The target was beta-hydroxyacyl-ACP dehydratase from Acidobacteriota.

Target sequence: MRFVLIDRFLELEPGRRAVARKVFRPEEEVFLDHFPGLPVVPGVLLTEAMGQTAGWLLAAGYGFARWPLLVMVEKAKFRRLVRPGEELVLSATVTQRGQEDFEARTVAEAAGERVADARLLFHVFDLPGDARLRESLAEWGRQTFASLRPEGGV

Starting binder sequence: MIKEKVIKLLKAIKKLALKEKYKKEYEEAIEKVKKKKENEEKLVMSYIALKNFAVAAYQGSYKDGELSVFSSPEEREIADKHLIKIFKSFFN

In silico complex, binder last:
């Protein structure tokens, strides 16, 4: 499985905004070391989950023929500790800043409380290779994204 | 060339790793990538996944083989463990 850190999308407004859901399970290996007796979701994973919310939205906007590469994290803030089992609602609002450059304003909430936020800068890149390789990669993206959509799953 | 991009990225990540065991893992990954065909599907997918996770997890930036870090040492070790898992998911 490629490293997907969101469980599913709750809302999708193509080219503009996405809302996703994530619950980190208590049995995940990371919690053995972070921290013994006090499991806490690491900020690095929160930032990645917020980034994926924006990244999938951007890739879908290009029909998966072009993919966003995260270039920079700006103003990452972690406002309280998040425990495994908490339901995270992740939102991303994207703004085009150049022909191939996007800013994403991302927020993570738990129980209606903002627990983290960041501004992310993405650059889209063309999938390399011949037409067969590019279509294979785009098909993988379409199938993975479909499994994350509100109407795509059981 | 996607192979060169993956190698350059892995070298940048290796440079920032705080423990020798992770530096060794990244060097092994670099050697595996050198043996792959150019533009192989796994090379492309790994580049996207590794680059995005590295920048997000280190809460930094990546440009031309240079990766900056603003996350704590504890957070960076968690990032290294996940980066190695991501790499191995494509090349095991």
């Amino acid at each position: 499985m490629r490293f997907v850190l969101i469980d599913r999308f709750l809302e999708l407004e193509p080219g503009r905004r996405a809302v996703a859901r994530k619950v980190f399970r208590p049995e995940e290996e990371v919690f053995l070391d972070h921290f013994p007796g006090l499991p806490v979701v690491p900020g690095v994973l929160l930032t990645e989950a917020m980034g994926q919310t924006a990244g999938w939205l951007l890739a879908a906007g290009y029909g998966f023929a072009r993919w966003p590469l995260l270039v920079m994290v700006e103003k990452a803030k972690f406002r309280r500790l998040v425990r495994p089992g908490e339901e995270l609602v992740l939102s991303a609002t994207v703004t085009q800043r150049g022909q191939e450059d996007f800013e994403a304003r991302t927020v993570a909430e738990a129980a209606g409380e903002r627990v983290a936020d960041a501004r992310l800068l993405f650059h889209v890149f063309d999938l390399p290779g011949d037409a067969r390789l590019r279509e294979s990669l785009a098909e993988w993206g379409r199938q993975t994204f479909a499994s994350l959509r509100p109407e795509g799953g059981v | 060339m996607i192979k060169e991009k993956v190698i350059k990225l892995l070298k940048a990540i290796k440079k920032l790793a705080l423990k020798e065991k992770y530096k060794k893992e990244y060097e092994e990954a670099i050697e595996k990538v050198k043996k792959k065909k150019e533009n192989e599907e796994k090379l492309v997918m790994s580049y996207i996944a590794l680059k995005n996770f590295a920048v997000a997890a280190y809460q930094g930036s990546y440009k031309d083989g240079e990766l900056s870090v603003f996350s704590s040492p504890e957070e960076r070790e968690i990032a290294d463990k996940h980066l190695i898992k991501i790499f191995k998911s494509f090349f095991n």

All structures and binding outcomes described here were computed, not measured.

## Mutant 1: A57K

The substitution A57K, in helix 3 of the binder, gave a large predicted loss. The alanine had rested against target V44, whereas the lysine mutant could not be placed reliably on the target. With no dependable contacts to inspect, the likely explanation is that a long, charged side chain did not fit a nonpolar spot sized for a methyl group.

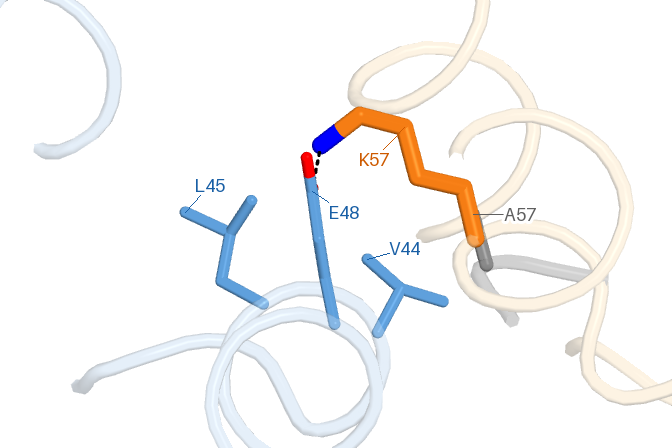
Binder A57K near target V44, L45 and E48, with the old side chain gray, the new one orange and target residues blue. Here and below, any dashes link polar atoms that lie close in one sampled model; a bond that most other predictions lack is treated as absent in the text.

## Mutant 2: V44Y

With V44Y in helix 3, the binder scored far below the working design. Its valine had touched target P128 and L137, and tyrosine kept both while adding L127. Farther along the helix, however, binder Y47 lost target L69 and binder I48 lost target W67. The bulky ring may have gained its contact by unseating its neighbors.

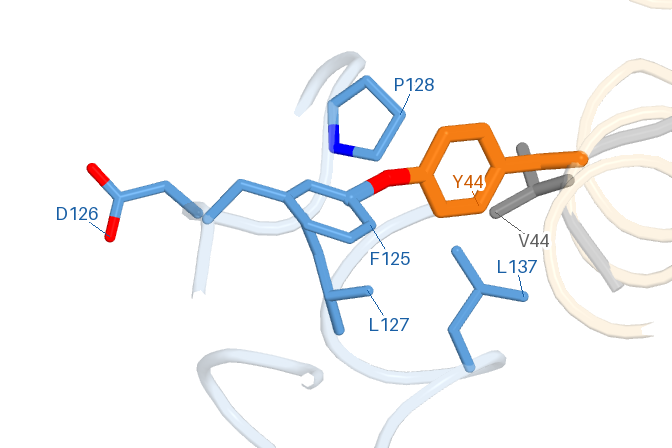
Binder V44Y among target F125, L127, P128 and L137.

## Mutant 3: E75V and I78G

Predicted affinity was much lower when E75V and I78G were made together in binder helix 4. The glutamate had lain against target P42 and V44 and hydrogen-bonded to the backbone of G43 and V44; valine only grazed V44. The isoleucine had covered target V30, H34, P42 and V44, where glycine held no lasting contact. Polar and nonpolar interactions disappeared together, so neither substitution could be blamed alone.

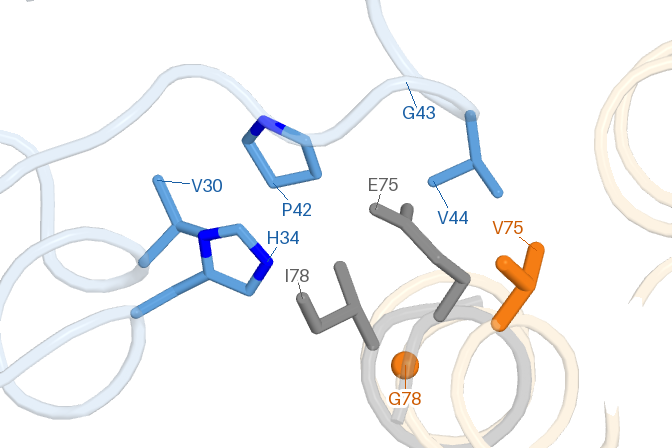
Binder E75V and I78G with target V30, H34, P42, G43 and V44.

## Mutant 4: F53L

F53L, in binder helix 3, was expected to hurt binding greatly. Phenylalanine had reached target F3, L45 and E48, but leucine reached only E48. In helix 4, binder E75 also lost its hydrogen bonds and binder K85 its salt bridge to target E29. Leucine is hydrophobic too, so this site probably needed the size and flat shape of the ring.

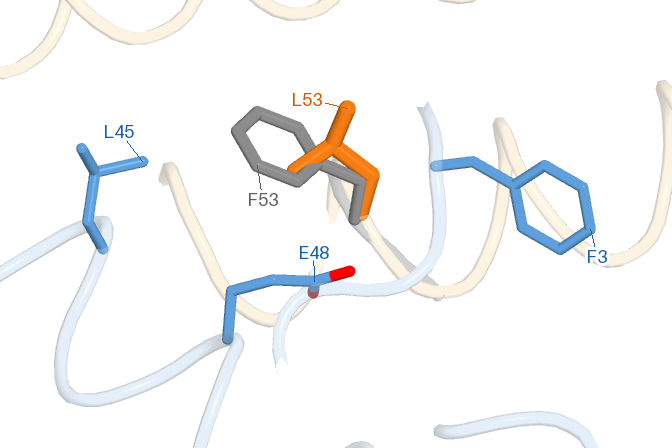
Binder F53L beside target F3, L45 and E48.

## Mutant 5: A56V

The helix 3 mutant A56V scored below the working design. Valine retained alanine's contacts with target T47 and E48 and added V44 and L70. Meanwhile, binder A57 lost target V44, and hydrogen bonds vanished from binder Y62 to target V71 and from binder E75 to target G43. Two extra methyl groups may have wedged apart surfaces that already fitted closely.

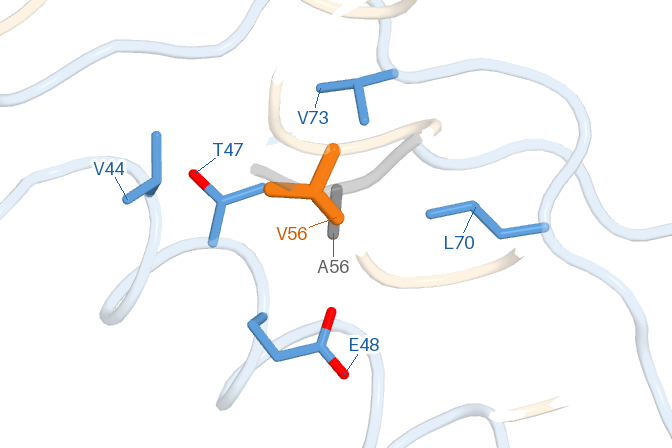
Binder A56V with target V44, T47, E48, L70 and V73.

## Mutant 6: A57I

A predicted loss followed A57I in helix 3. Isoleucine touched target V44 just as alanine had, but binder I78 lost its own contact with that residue, and binder Y47 and H82 lost target L69 and V30, respectively. Since both a charged and a nonpolar replacement fared poorly, limited space was a plausible common cause.

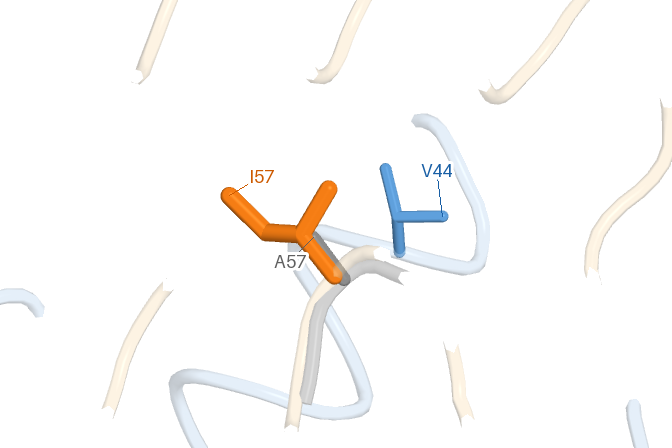
Binder A57I next to target V44.

## Mutant 7: G60M

G60M, in the binder loop after helix 3, lowered predicted affinity. Glycine had formed a backbone-to-backbone hydrogen bond with target V73, while methionine merely leaned against that residue. The similar bond from binder Y62 to target V71 went too, as did the contact of binder S61 with target M72. Adding a side chain probably disturbed the pairing of the two backbones.

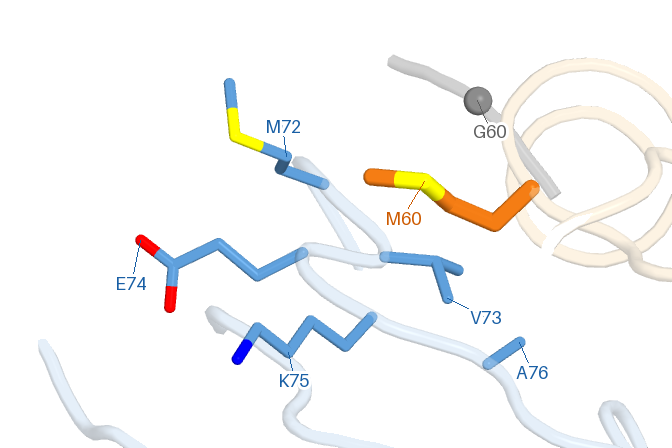
Binder G60M alongside target M72 through A76.

## Mutant 8: I2W and V55D

Combining I2W in helix 1 with V55D in helix 3 produced a large predicted loss. Binder I2 had only brushed target P128, whereas tryptophan settled against P128 and F125. Binder V55 had contacted target L70 and M72, and aspartate kept only L70. Burying a charge among nonpolar residues is costly, which made V55D a reasonable suspect, but the tryptophan could also have contributed.

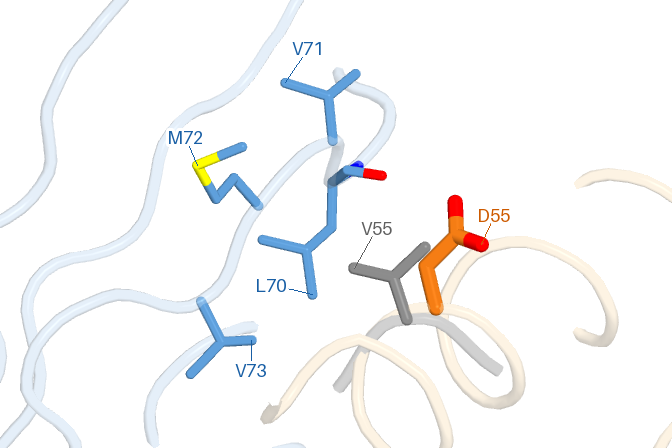
Binder V55D with target L70, V71, M72 and V73.

## Mutant 9: G60P

The loop substitution G60P was expected to hurt binding. Glycine's hydrogen bond to target V73 disappeared, and proline found no stable contact in its place. Binder K51 also lost its bond to the backbone of target L70. Proline has no amide hydrogen and restricts backbone angles; together with the methionine result, this suggested that the loop relied on glycine's small size and flexibility.

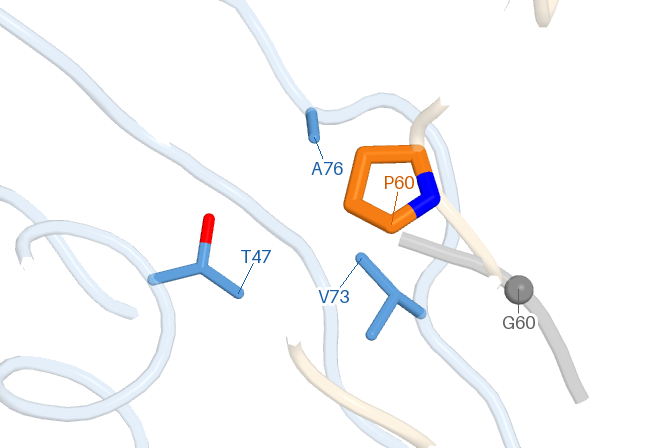
Binder G60P near target T47, V73 and A76, with the old binder superimposed on the new pose.

## Mutant 10: S61L

S61L, in binder strand 1, left predicted affinity essentially unchanged. Serine had touched target M72, and leucine touched both M72 and V71. The position apparently had room for a larger side chain, but the added contact brought no clear benefit, and the substitution was not kept.

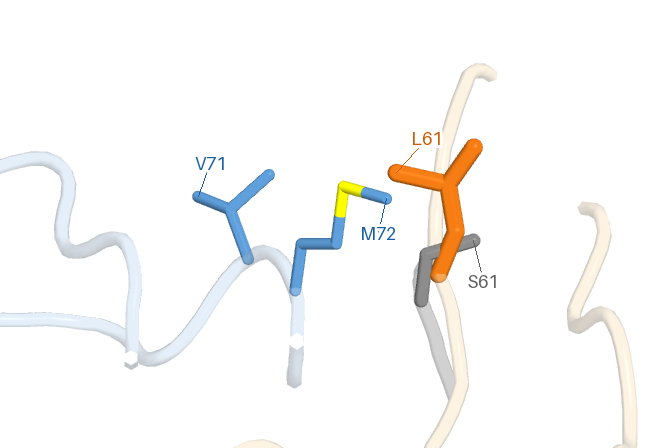
Binder S61L beside target V71 and M72.

## Mutant 11: H82F

H82F, in binder helix 4, gave a predicted gain and entered the working design. Histidine had contacted target F3, V30 and L45, while phenylalanine contacted just V30 and L45. Binder E40 picked up target L133, and binder E75 lost both hydrogen bonds to the target backbone. A wholly nonpolar ring may have suited this greasy patch well enough to outweigh the losses.

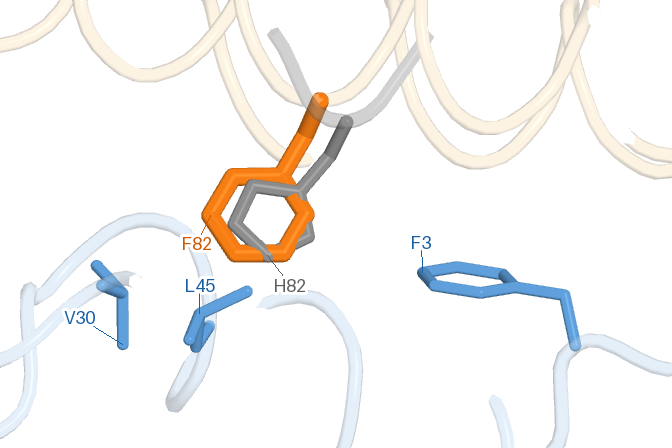
Binder H82F with target F3, V30 and L45.

## Mutant 12: Y62S

Y62S, in strand 1, scored about level with the working design, which now contained F82, and was not carried forward. Serine made the same backbone-to-backbone hydrogen bond with target V71 as tyrosine had. Such a bond uses no side-chain atoms, which probably explained why the ring was dispensable.

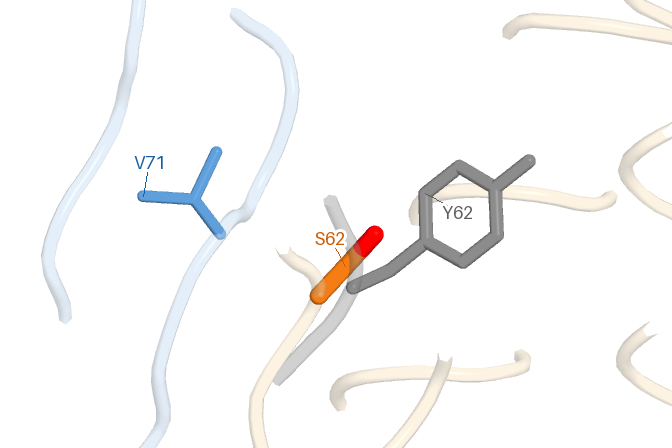
Binder Y62S next to target V71.

## Mutant 13: L16N and S71A

Predicted affinity was higher with L16N in binder helix 1 and S71A in a binder loop, and both joined H82F in the working design. Neither position touched the target consistently, before or after. The contacts therefore did not explain the gain, and neither substitution was tested alone.

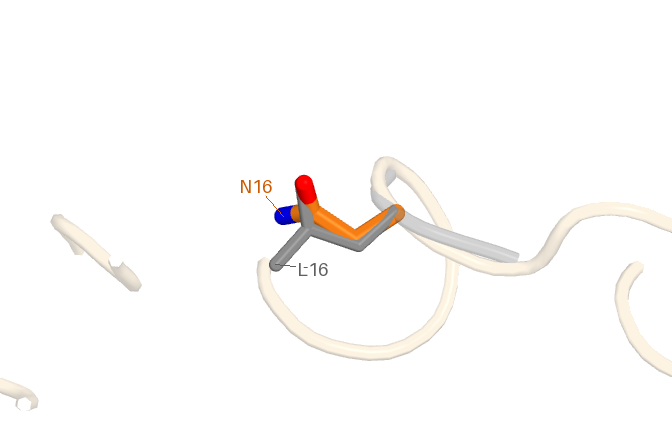
Binder L16N, with no target residue near enough to be drawn.

## Mutant 14: N52Q

The helix 3 mutant N52Q scored far below the working design. Asparagine had hydrogen-bonded to the backbone of target P68 and L70 while lying against L69 and L70. Glutamine touched target E48 and L70 but made neither bond. The two side chains end in the same amide, so one extra methylene probably carried that group beyond the position the bonds required.

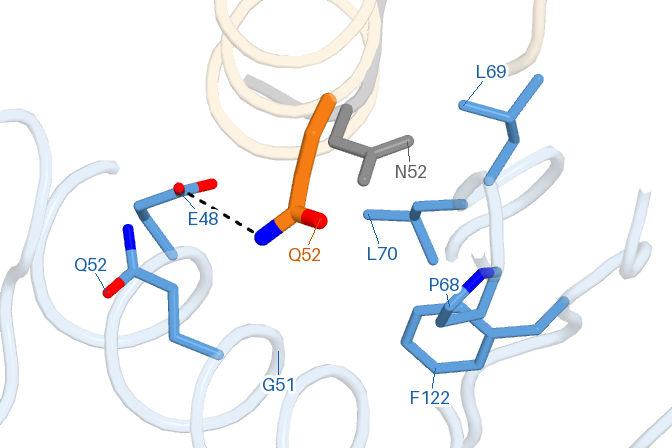
Binder N52Q among target E48, P68, L69, L70 and F122.

## Mutant 15: V55S

V55S, in helix 3, brought a predicted loss. Serine stayed against target L70 and added a hydrogen bond to its backbone, but gave up valine's contact with target M72. Binder G60 and Y62 also lost their backbone bonds to target V73 and V71. In line with the earlier aspartate-containing mutant, this suggested that a nonpolar side chain here helped seat the adjoining loop and strand.

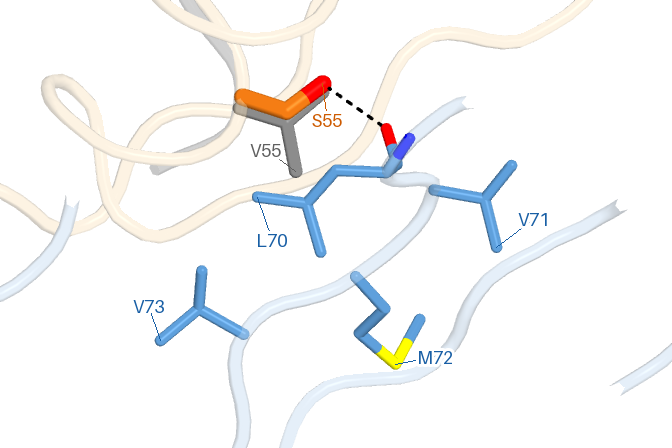
Binder V55S with target L70, V71, M72 and V73.

## Mutant 16: K51Q

K51Q, in helix 3, was expected to help binding and was adopted into the working design. Like lysine, glutamine rested on target L69 and hydrogen-bonded to the backbone of L70. Binder V55 gained target V71, although that contact had also appeared in mutants that did not improve. A neutral amide may have supplied the same bond at a smaller cost for shedding water.

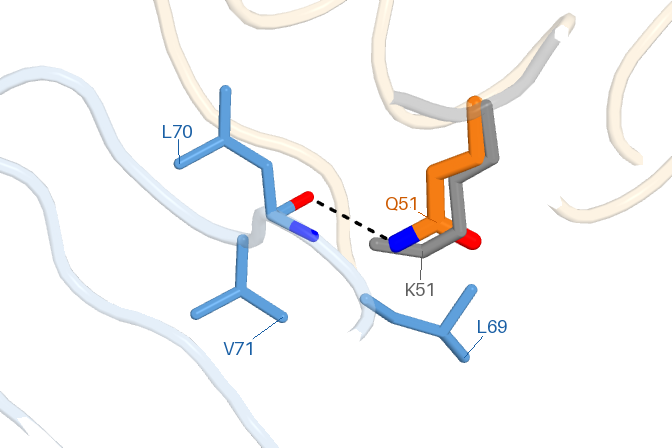
Binder K51Q beside target L69, L70 and V71.

## The final design and its lessons

The best design carried L16N, K51Q, S71A and H82F. Its predicted affinity was far higher than that of the starting binder, and its interface was modelled with confidence.

Final binder sequence: MIKEKVIKLLKAIKKNALKEKYKKEYEEAIEKVKKKKENEEKLVMSYIALQNFAVAAYQGSYKDGELSVFASPEEREIADKFLIKIFKSFFN

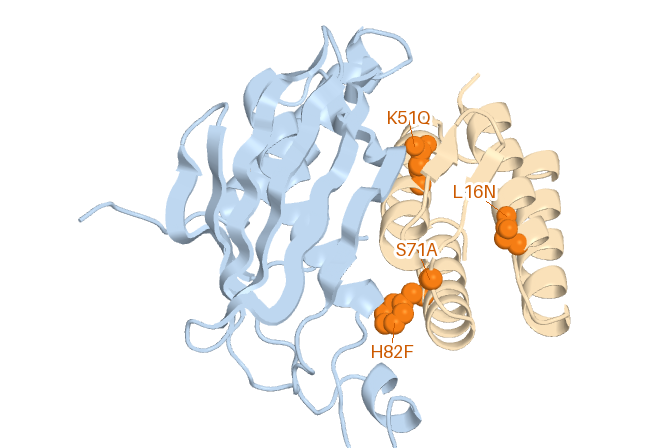
The final complex, with the target pale blue, the binder pale orange and side chains that differ from the start as orange spheres.

The predictions favored a binder that hydrogen-bonded to the target backbone from P68 to V73. That meant asparagine at binder position 52, glutamine over lysine at 51, and glycine at 60. Binder position 62 bonded through its backbone, and both it and 61 tolerated the replacement tried.

Around these bonds, the predictions preferred nonpolar side chains of matching size: phenylalanine at binder positions 53 and 82 for the target's F3, V30 and L45 patch, valine at 55 for target L70 and M72, and alanine at 56 and 57. Keeping binder E75 and I78 near target V44 was also favored, though they were tested only as a pair. The changes to avoid, by these predictions, were extra bulk at binder positions 44, 56, 57 and 60, a smaller side chain at 53, a polar one at 55 and a longer amide at 52.